The target was the endoribonuclease YbeY from Alphaproteobacteria.

Target sequence: MIEIEVEDEAWRAIGAVEAVVERAAQAALGTVEGDIVVLLTDDAAVAEINGRFRDKDRPTNVLSFPAPDSARPHLGDLILASGVCAVEAAAQGKALADHLTHLTVHGVLHLLGRDHEDDAEAEAMEAEERTILAALGVADPYALEPD

Starting nanobody (VHH), numbered sequentially along the chain: QVQLVESGGGLVQAGGSLRLSCAASGRTISSYTMGWFRQAQGKEREFVATIGRSSSATYYTNSVKGRFTISRDDATNTVYLQMNSLKPEDTAIYYCAATERRGGIYLYRPEKYDYWGQGTQVTVSS

The predicted pose of the binder on its target:
């Protein structure tokens, strides 16, 4: 089950934003069963959640909170910042919906236990992301030429 | 409509323990995410702990981790907060709350909860 809460109306600039997130999250889950909560919120809320429950060092565009194994079928929570995501999409010449799709896939892979703390892990995760995004029709976010 | 009634508060010396209970009526708590909040005199109501509706993830504010345990018993329609190693700064009115939302960690916000108990006073003396 993908539960989506939209707290910032800026996300409504994407038509059917809940459907975009659900499609991205489901593609990243593949055949894995579980529940995910996605919070589409503003930059201030992300900063507050990050400070309250983390000690920083996470990207400010998306926060990923994996649930412990004992909480299965709940896999965890994703929290996305509208302003940071919009600025990033514009800077990269991407539609906001495509950027949201990428960040949702990225976040779900973290909930499934992927990591990118060293180069080998980062390359494996990026390769997995590219495969999922290609199936969704989203351009490779790790291409060297910005659009 | 779910109604929530807290009990188990009182006066306790620092280092002691209390167990708060939140008895629900009107609806079963199986459909709700349950939380505990507290409000010290002169402060805003703050998050203590939350527990998801399928005996799933528990989340705690940092100041109570390792000391407090939230639990639920859907058969008795009751949520508990076991409070150990109590400190004077734990002195507050403690509130039980309920929401139909499934989300975990973002439910630290009191405005996400639709139903509230009346509160029970916990006083920790030094």
């Amino acid at each position: 089950m993908i539960e989506i809460e939209v707290e910032d109306e800026a996300w409504r600039a994407i038509g059917a934003v809940e459907a975009v997130v659900e499609r991205a999250a489901q593609a990243a889950l593949g055949t894995v069963e579980g529940d995910i909560v996605v919070l589409l919120t503003d930059d201030a809320a992300v900063a507050e959640i990050n400070g309250r429950f983390r000690d920083k060092d996470r990207p400010t565009n998306v926060l990923s909170f994996p649930a412990p194994d004992s909480a299965r079928p709940h896999l965890g929570d994703l929290i996305l910042a509208s302003g940071v995501c919009a600025v990033e999409a514009a800077a990269q010449g991407k539609a906001l919906a495509d950027h949201l799709t990428h960040l949702t896939v990225h976040g779900v892979l973290h909930l499934l236990g992927r990591d990118h703390e060293d180069d080998a892990e980062a390359e494996a995760m990026e390769a997995e992301e590219r495969t999922i995004l290609a199936a969704l029709g989203v351009a490779d976010p790790y291409a060297l030429e910005p659009d | 409509q779910v109604q929530l009634v807290e009990s188990g508060g009182g006066l306790v010396q620092a280092g002691g323990s209390l167990r708060l209970s939140c008895a629900a009526s009107g609806r079963t708590i199986s459909s709700y995410t349950m939380g505990w909040f507290r409000q010290a005199q002169g402060k805003e109501r703050e998050f203590v702990a939350t527990i998801g509706r399928s005996s799933s993830a528990t989340y705690y504010t940092n100041s109570v981790k390792g000391r407090f345990t939230i639990s639920r018993d859907d058969a008795t329609n009751t949520v508990y907060l076991q409070m150990n190693s109590l400190k004077p700064e734990d002195t507050a009115i403690y509130y039980c709350a309920a929401t139909e939302r499934r989300g975990g960690i973002y439910l630290y916000r009191p405005e996400k909860y639709d139903y509230w108990g009346q509160g029970t006073q916990v006083t920790v003396s030094s």

All structures and effects on binding described here were computed, and none has been tested experimentally.

## Design 1

Tyr108→Lys in the binder's CDR3 gave a predicted loss, and the starting sequence remained the template. The tyrosine had packed against Glu48, Ile49, Arg52 and Phe53 on a target helix and hydrogen-bonded to Glu48. The variant could not be placed reliably, perhaps because a flexible, charged chain could not replace the ring's broad surface.

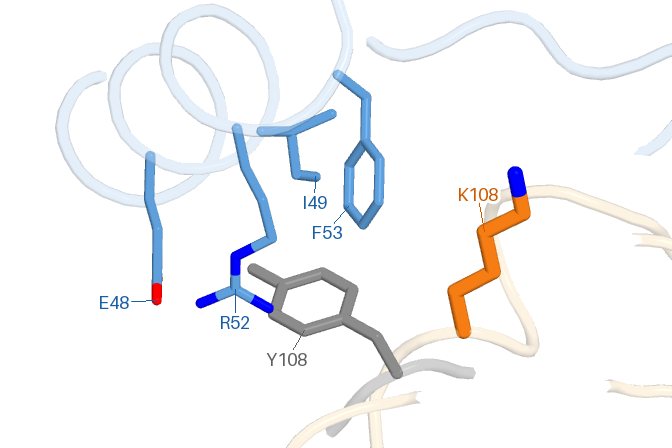
Tyr108→Lys beside target Glu48, Ile49, Arg52 and Phe53, with the old side chain gray, the new one orange and target residues blue. Here and below, any dashes link polar atoms that lie close in one sampled model; the description keeps to bonds found in a majority of the models.

## Design 2

With Ser56→Arg/Ile105→Met, the modelled interface deteriorated. In the template, Ser56 of CDR2 lay against target Ala71, while Ile105 of CDR3 packed against target Phe53 and Phe65 and made a backbone hydrogen bond to Asp77. No dependable binding mode emerged, leaving it unclear whether the bulky arginine or the more flexible methionine was responsible.

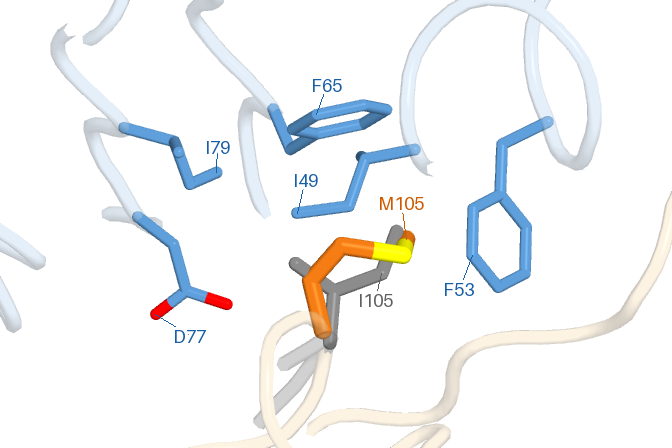
Ile105→Met among target Ile49, Phe53, Phe65, Asp77 and Ile79.

## Design 3

Ser56→Ile/Tyr108→Asn produced a predicted loss. These swaps put a branched side chain where serine had met target Ala71 and a short amide where tyrosine had covered the target helix. The variant's placement was uncertain, and the effects of the swaps could not be separated.

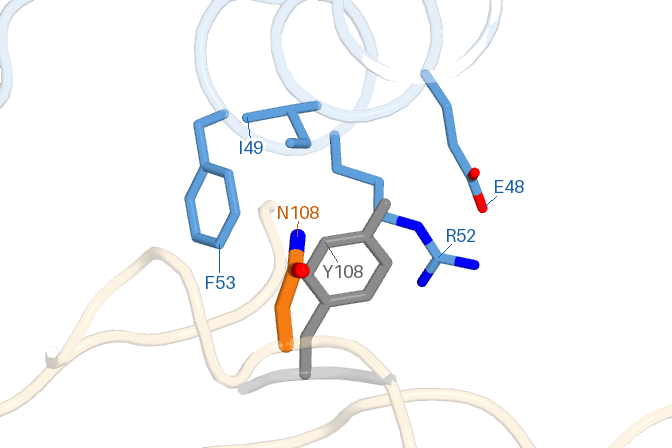
Tyr108→Asn with target Glu48, Ile49, Arg52 and Phe53.

## Design 4

The modelled interface improved with Ser56→Gly/Arg102→Leu, and this design became the template. In CDR3, Leu102 kept arginine's packing against target Met1 and Glu3 and its backbone hydrogen bond to Glu3, while also reaching Asp35 and Val37. A compact hydrophobic side chain plausibly suited these target strands. Gly56 only grazed target Ala71, and binder Tyr59 gained a hydrogen bond to target Asp77. Neither swap was tested alone.

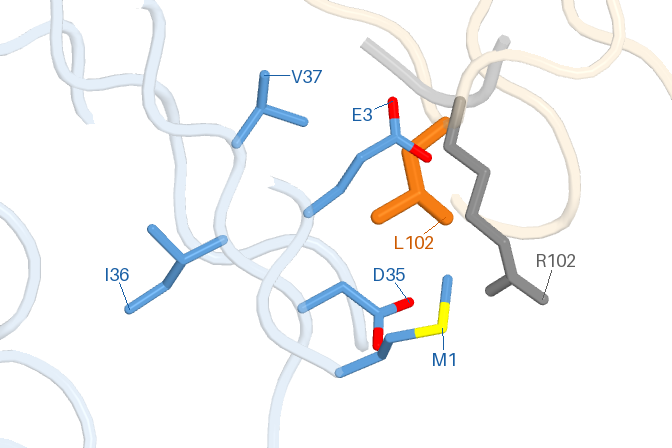
Arg102→Leu against target Met1, Glu3, Asp35, Ile36 and Val37.

## Design 5

Tyr59→Leu/Gly103→Tyr/Gly104→Ser brought a predicted gain and was carried forward. Leu59 in CDR2 traded the hydrogen bond to target Asp77 for packing against Phe53. The CDR3 glycines had scarcely met the target, whereas Tyr103 rested on its His74 and Ser104 on its Val37. Together, the added packing may have outweighed the losses, which included binder Asn62's hydrogen bond to the target Arg52 backbone and binder Tyr108's packing on target Glu48.

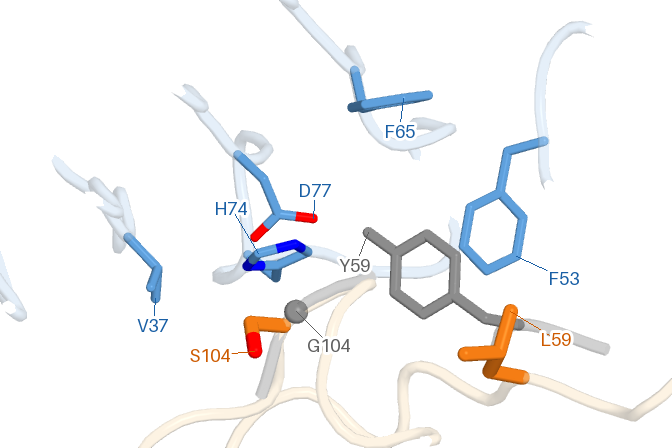
Tyr59→Leu and Gly104→Ser with target Val37, Phe53, Phe65, His74 and Asp77.

## Design 6

A predicted loss followed Tyr106→Ile in CDR3. Tyrosine had hydrogen-bonded to target Glu5 and packed against Val37 and Leu39, but isoleucine retained only Leu39. Binder Leu102 also lost its packing on target Glu3 and Val37. New polar contacts from binder Arg101, Tyr103 and Ser104 apparently did not compensate, suggesting that this site suited a long ring with a hydroxyl tip.

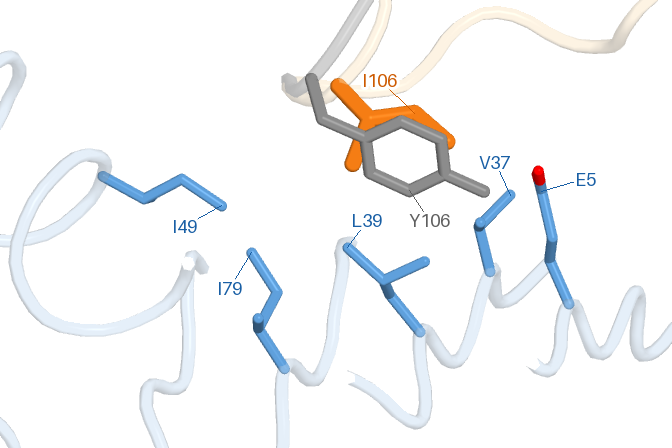
Tyr106→Ile with target Glu5, Val37, Leu39, Ile49 and Ile79.

## Design 7

Arg101→Ser in CDR3 caused a large predicted loss. The arginine had formed a salt bridge with target Glu5, and without it no trustworthy complex was obtained. Serine probably lacked both the reach and the charge to engage this acidic strand.

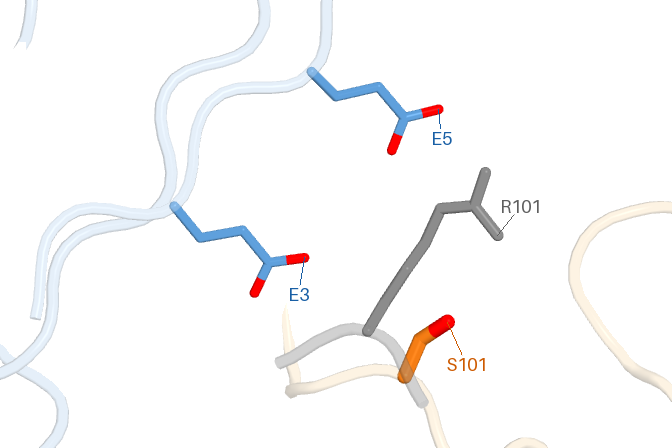
Arg101→Ser near target Glu3 and Glu5.

## Design 8

The modelled interface deteriorated sharply with Leu102→Glu. Glutamate made no lasting contact where leucine had covered target Met1, Glu3, Asp35 and Val37, possibly because Glu3 and Asp35 repelled it. The binder shifted, bringing its Phe47 and Asn62 against the target helix. Binder Ser104 left target Val37, Tyr106 lost its hydrogen bond to target Glu5, and Lys112 lost its salt bridge to target Glu7.

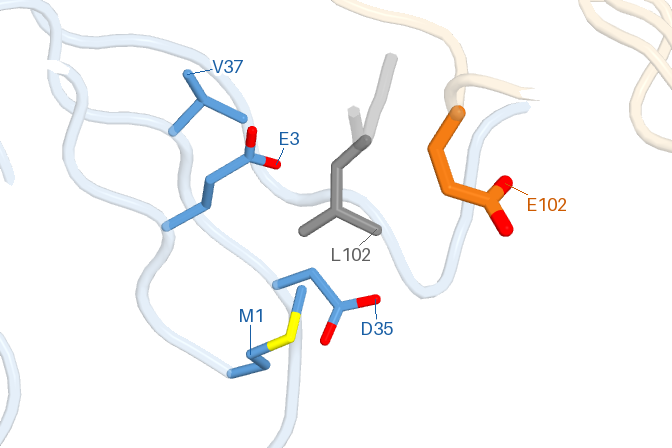
Leu102→Glu with target Met1, Glu3, Asp35 and Val37.

## Design 9

Ala57→Gly/Tyr103→Phe/Tyr108→His resulted in a predicted loss. Gly57 in CDR2 gave up most of alanine's contact with target Ala71, while Phe103 still packed on target His74. His108 hydrogen-bonded to target Glu48 and stayed against Arg52, but no longer covered Ile49 or Phe53. Reduced hydrophobic packing was a plausible cause, although no single swap could be blamed.

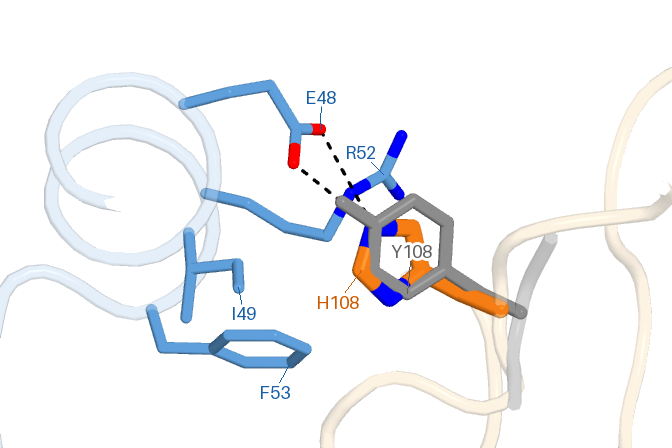
Tyr108→His beside target Glu48, Ile49, Arg52 and Phe53.

## Design 10

For Arg53→Tyr/Tyr103→Pro, the predicted loss was large. Binder Arg53 in CDR2 had only brushed target Met1, whereas Tyr103 had packed on target His74. Proline removed that aromatic ring and may have constrained CDR3 unfavorably, but the variant's position was too uncertain to show what either swap did.

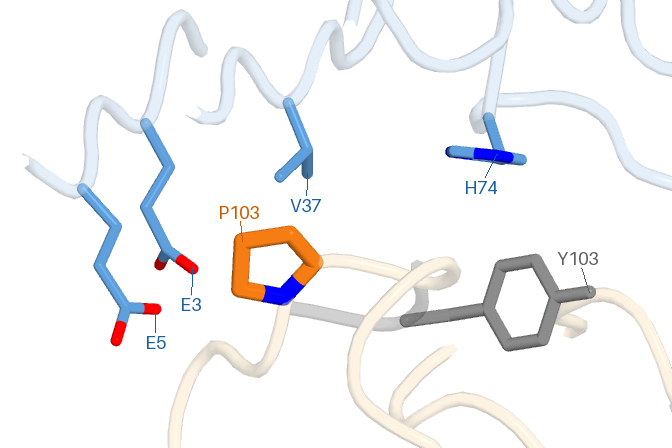
Tyr103→Pro, with the variant superposed on the template's pose, near target Glu3, Glu5, Val37 and His74.

## Design 11

Ser54→Gly/Leu102→Phe/Tyr103→Lys made the modelled interface deteriorate markedly. Gly54 in CDR2 lost serine's hydrogen bond to target Asp35. Phe102 left leucine's site for target Glu5, and Lys103 moved from target His74 to pack on Glu3 and form a backbone hydrogen bond with Glu5. Binder Arg101 lost its salt bridge, Ser104 its packing and Ile105 its backbone hydrogen bond. The swaps together seemed to have pulled CDR3 out of register with the target strands.

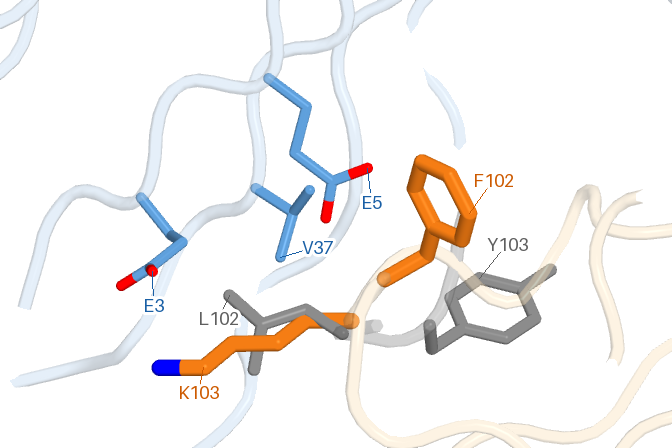
Leu102→Phe and Tyr103→Lys, with the old binder superposed on the new pose, beside target Glu3, Glu5 and Val37.

## Design 12

Tyr103→Lys/Ser104→Gly led to a large predicted loss. Lys103 still packed on target His74 and added a backbone hydrogen bond to it, while Gly104 only skimmed target Val37 and Asp77. Binder Ile105 and Tyr106 gained packing on target Ile79 and Glu5, respectively. These contacts did not explain the size of the loss, though greater loop flexibility might have contributed.

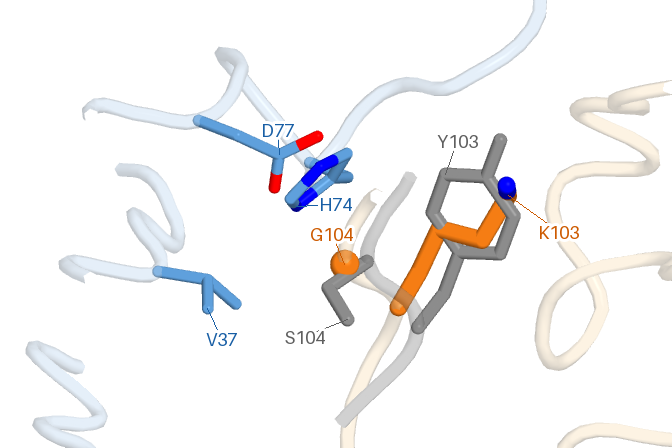
Tyr103→Lys and Ser104→Gly with target Val37, His74 and Asp77.

## Design 13

The modelled interface deteriorated greatly with Leu102→Arg/Tyr103→Pro/Ser104→Gly. Arg102 stayed on target Met1 and formed a salt bridge with Glu3, but lacked leucine's backbone hydrogen bond and its packing on Asp35 and Val37. Pro103 and Gly104 made only glancing contacts, and binder Tyr106 lost its hydrogen bond to target Glu5. Neither the salt bridge nor new contacts from binder Phe47 and Asn62 appeared to offset the looser CDR3 fit.

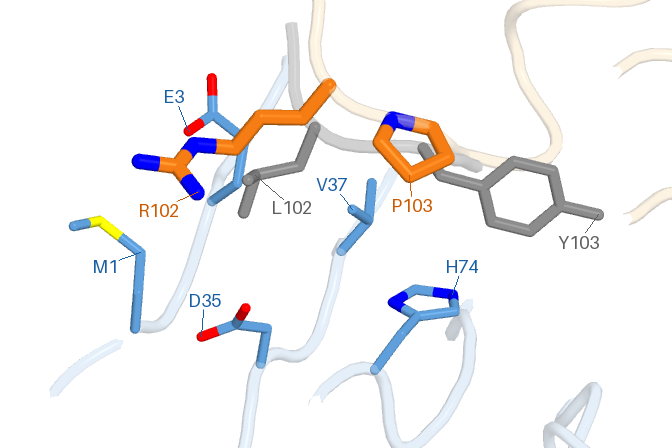
Leu102→Arg and Tyr103→Pro with target Met1, Glu3, Asp35, Val37 and His74.

## Design 14

Tyr108→Ile gave a large predicted loss. In the template, the ring lay across target Ile49, Arg52 and Phe53, whereas the variant had no well-defined placement. Considered with the lysine, asparagine and histidine designs, this suggested that the helix favored a large aromatic face and that hydrophobicity alone was insufficient.

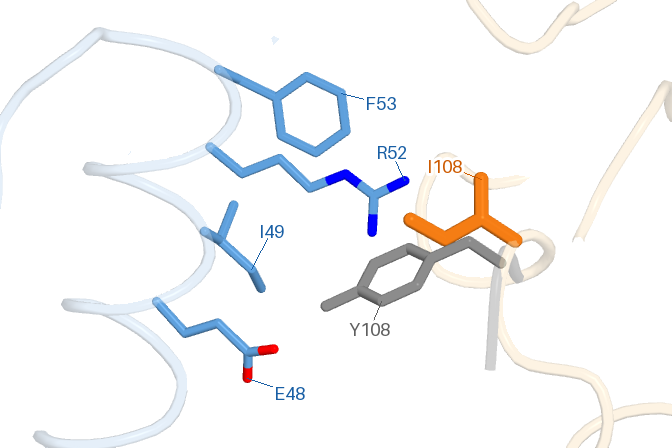
Tyr108→Ile beside target Glu48, Ile49, Arg52 and Phe53.

## Design 15

With Leu59→Ile came a predicted loss. Both isomers packed against target Phe53, so the contacts offered no explanation. Isoleucine branches closer to the backbone and may have fitted the ring less closely.

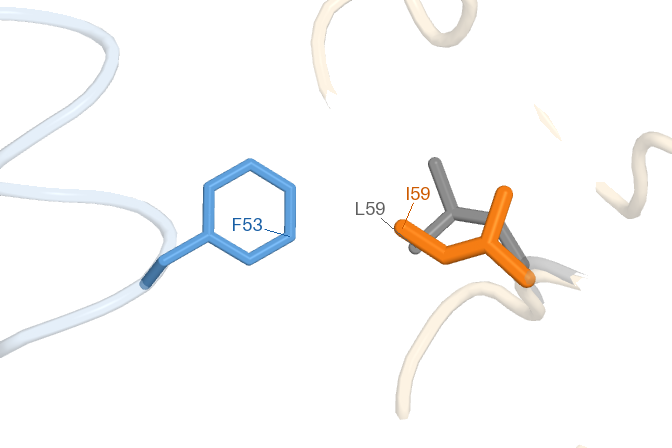
Leu59→Ile next to target Phe53.

## Design 16

Ser55→Pro in CDR2 yielded a predicted gain and became the template. Serine had lightly touched the target from Ser70 to His74, while proline made no persistent contact. Direct contacts at this position therefore did not account for the gain, which might have come from stiffening CDR2 in a suitable shape.

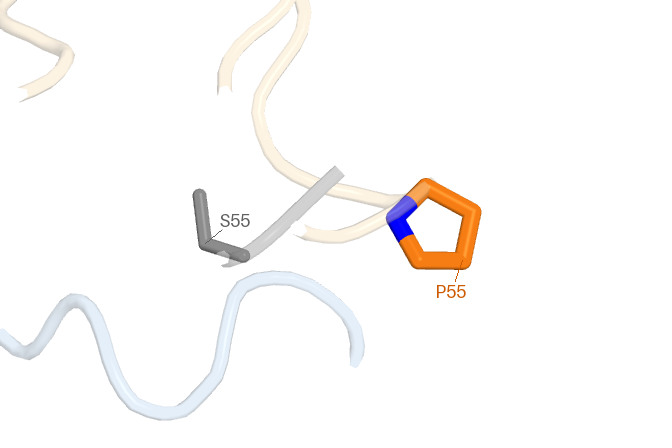
Ser55→Pro, with the old binder superposed on the new pose and no target residue near enough to be drawn.

## Design 17

Ser54→Tyr/Leu102→Asn/Tyr106→His produced a large predicted loss. Tyr54 packed on target Ala71 and Pro73 but lacked the hydrogen bond that serine made to the Arg72 backbone in this template. Asn102 packed against and hydrogen-bonded to target Glu3, yet gave up Met1, Asp35 and Val37. His106 kept target Leu39 but lost Val37 and the hydrogen bond to Glu5. Thinner coverage of the target strands probably contributed, although the swaps were not separated.

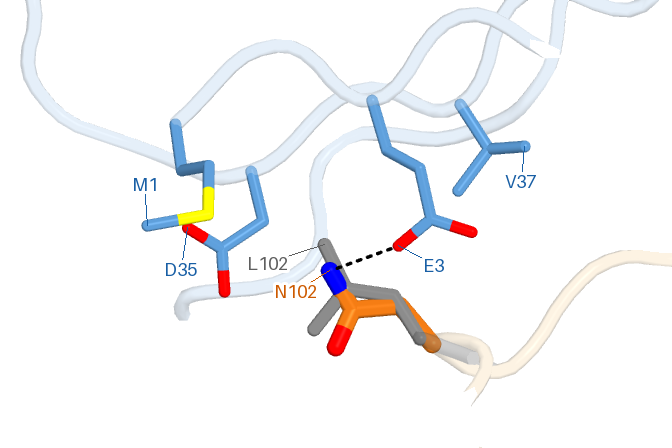
Leu102→Asn with target Met1, Glu3, Asp35 and Val37.

## Final design and target preferences

Design 16 was the best overall, with a confidently modelled interface and a large predicted gain over the start. It carried Ser55→Pro/Ser56→Gly/Tyr59→Leu/Arg102→Leu/Gly103→Tyr/Gly104→Ser.

Final sequence: QVQLVESGGGLVQAGGSLRLSCAASGRTISSYTMGWFRQAQGKEREFVATIGRSPGATLYTNSVKGRFTISRDDATNTVYLQMNSLKPEDTAIYYCAATERLYSIYLYRPEKYDYWGQGTQVTVSS

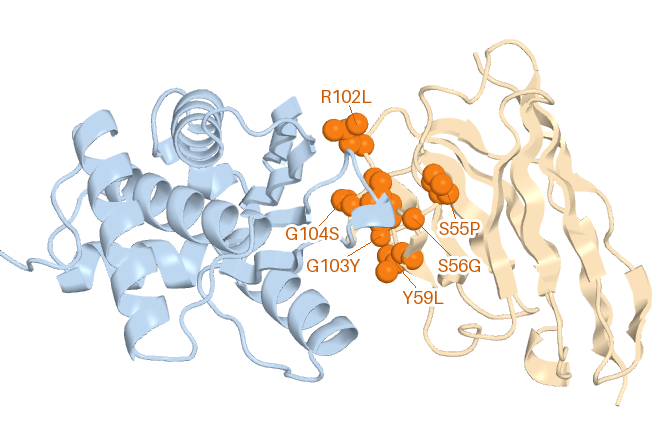
The final complex, with the target pale blue, the binder pale orange and side chains that differ from the start shown as orange spheres.

The predictions favored a CDR3 that combined positive charge with close packing. Binder Arg101, Arg109 and Lys112 formed salt bridges with the target's acidic Glu5, Glu7 and Glu48, although only Arg101 was varied. Binder Tyr106 covered target Val37 and Leu39 while bonding to Glu5, and Tyr108 covered target Ile49, Arg52 and Phe53 while bonding to Glu48. Both sites appeared to need a large ring with a hydroxyl. The hydrophobic Leu102 and Ile105 packed against the target and made backbone hydrogen bonds to its Glu3 and Asp77, respectively. Between them, the favored combination placed binder Tyr103 on target His74 and Ser104 on target Val37.

In CDR2, the models favored proline at position 55 and leucine over isoleucine at 59, against target Phe53. The best design also kept small residues at binder positions 54, 56 and 57, near target Ala71 and Arg72.

The predictions argued against shortening and neutralizing Arg101, placing an acid at 102, or replacing Tyr106 or Tyr108 with smaller or non-aromatic side chains. Proline or lysine at 103 and larger residues at 56 were also disfavored, though only in combination with other swaps. Throughout, new polar contacts seldom made up for lost packing in the modelled interface.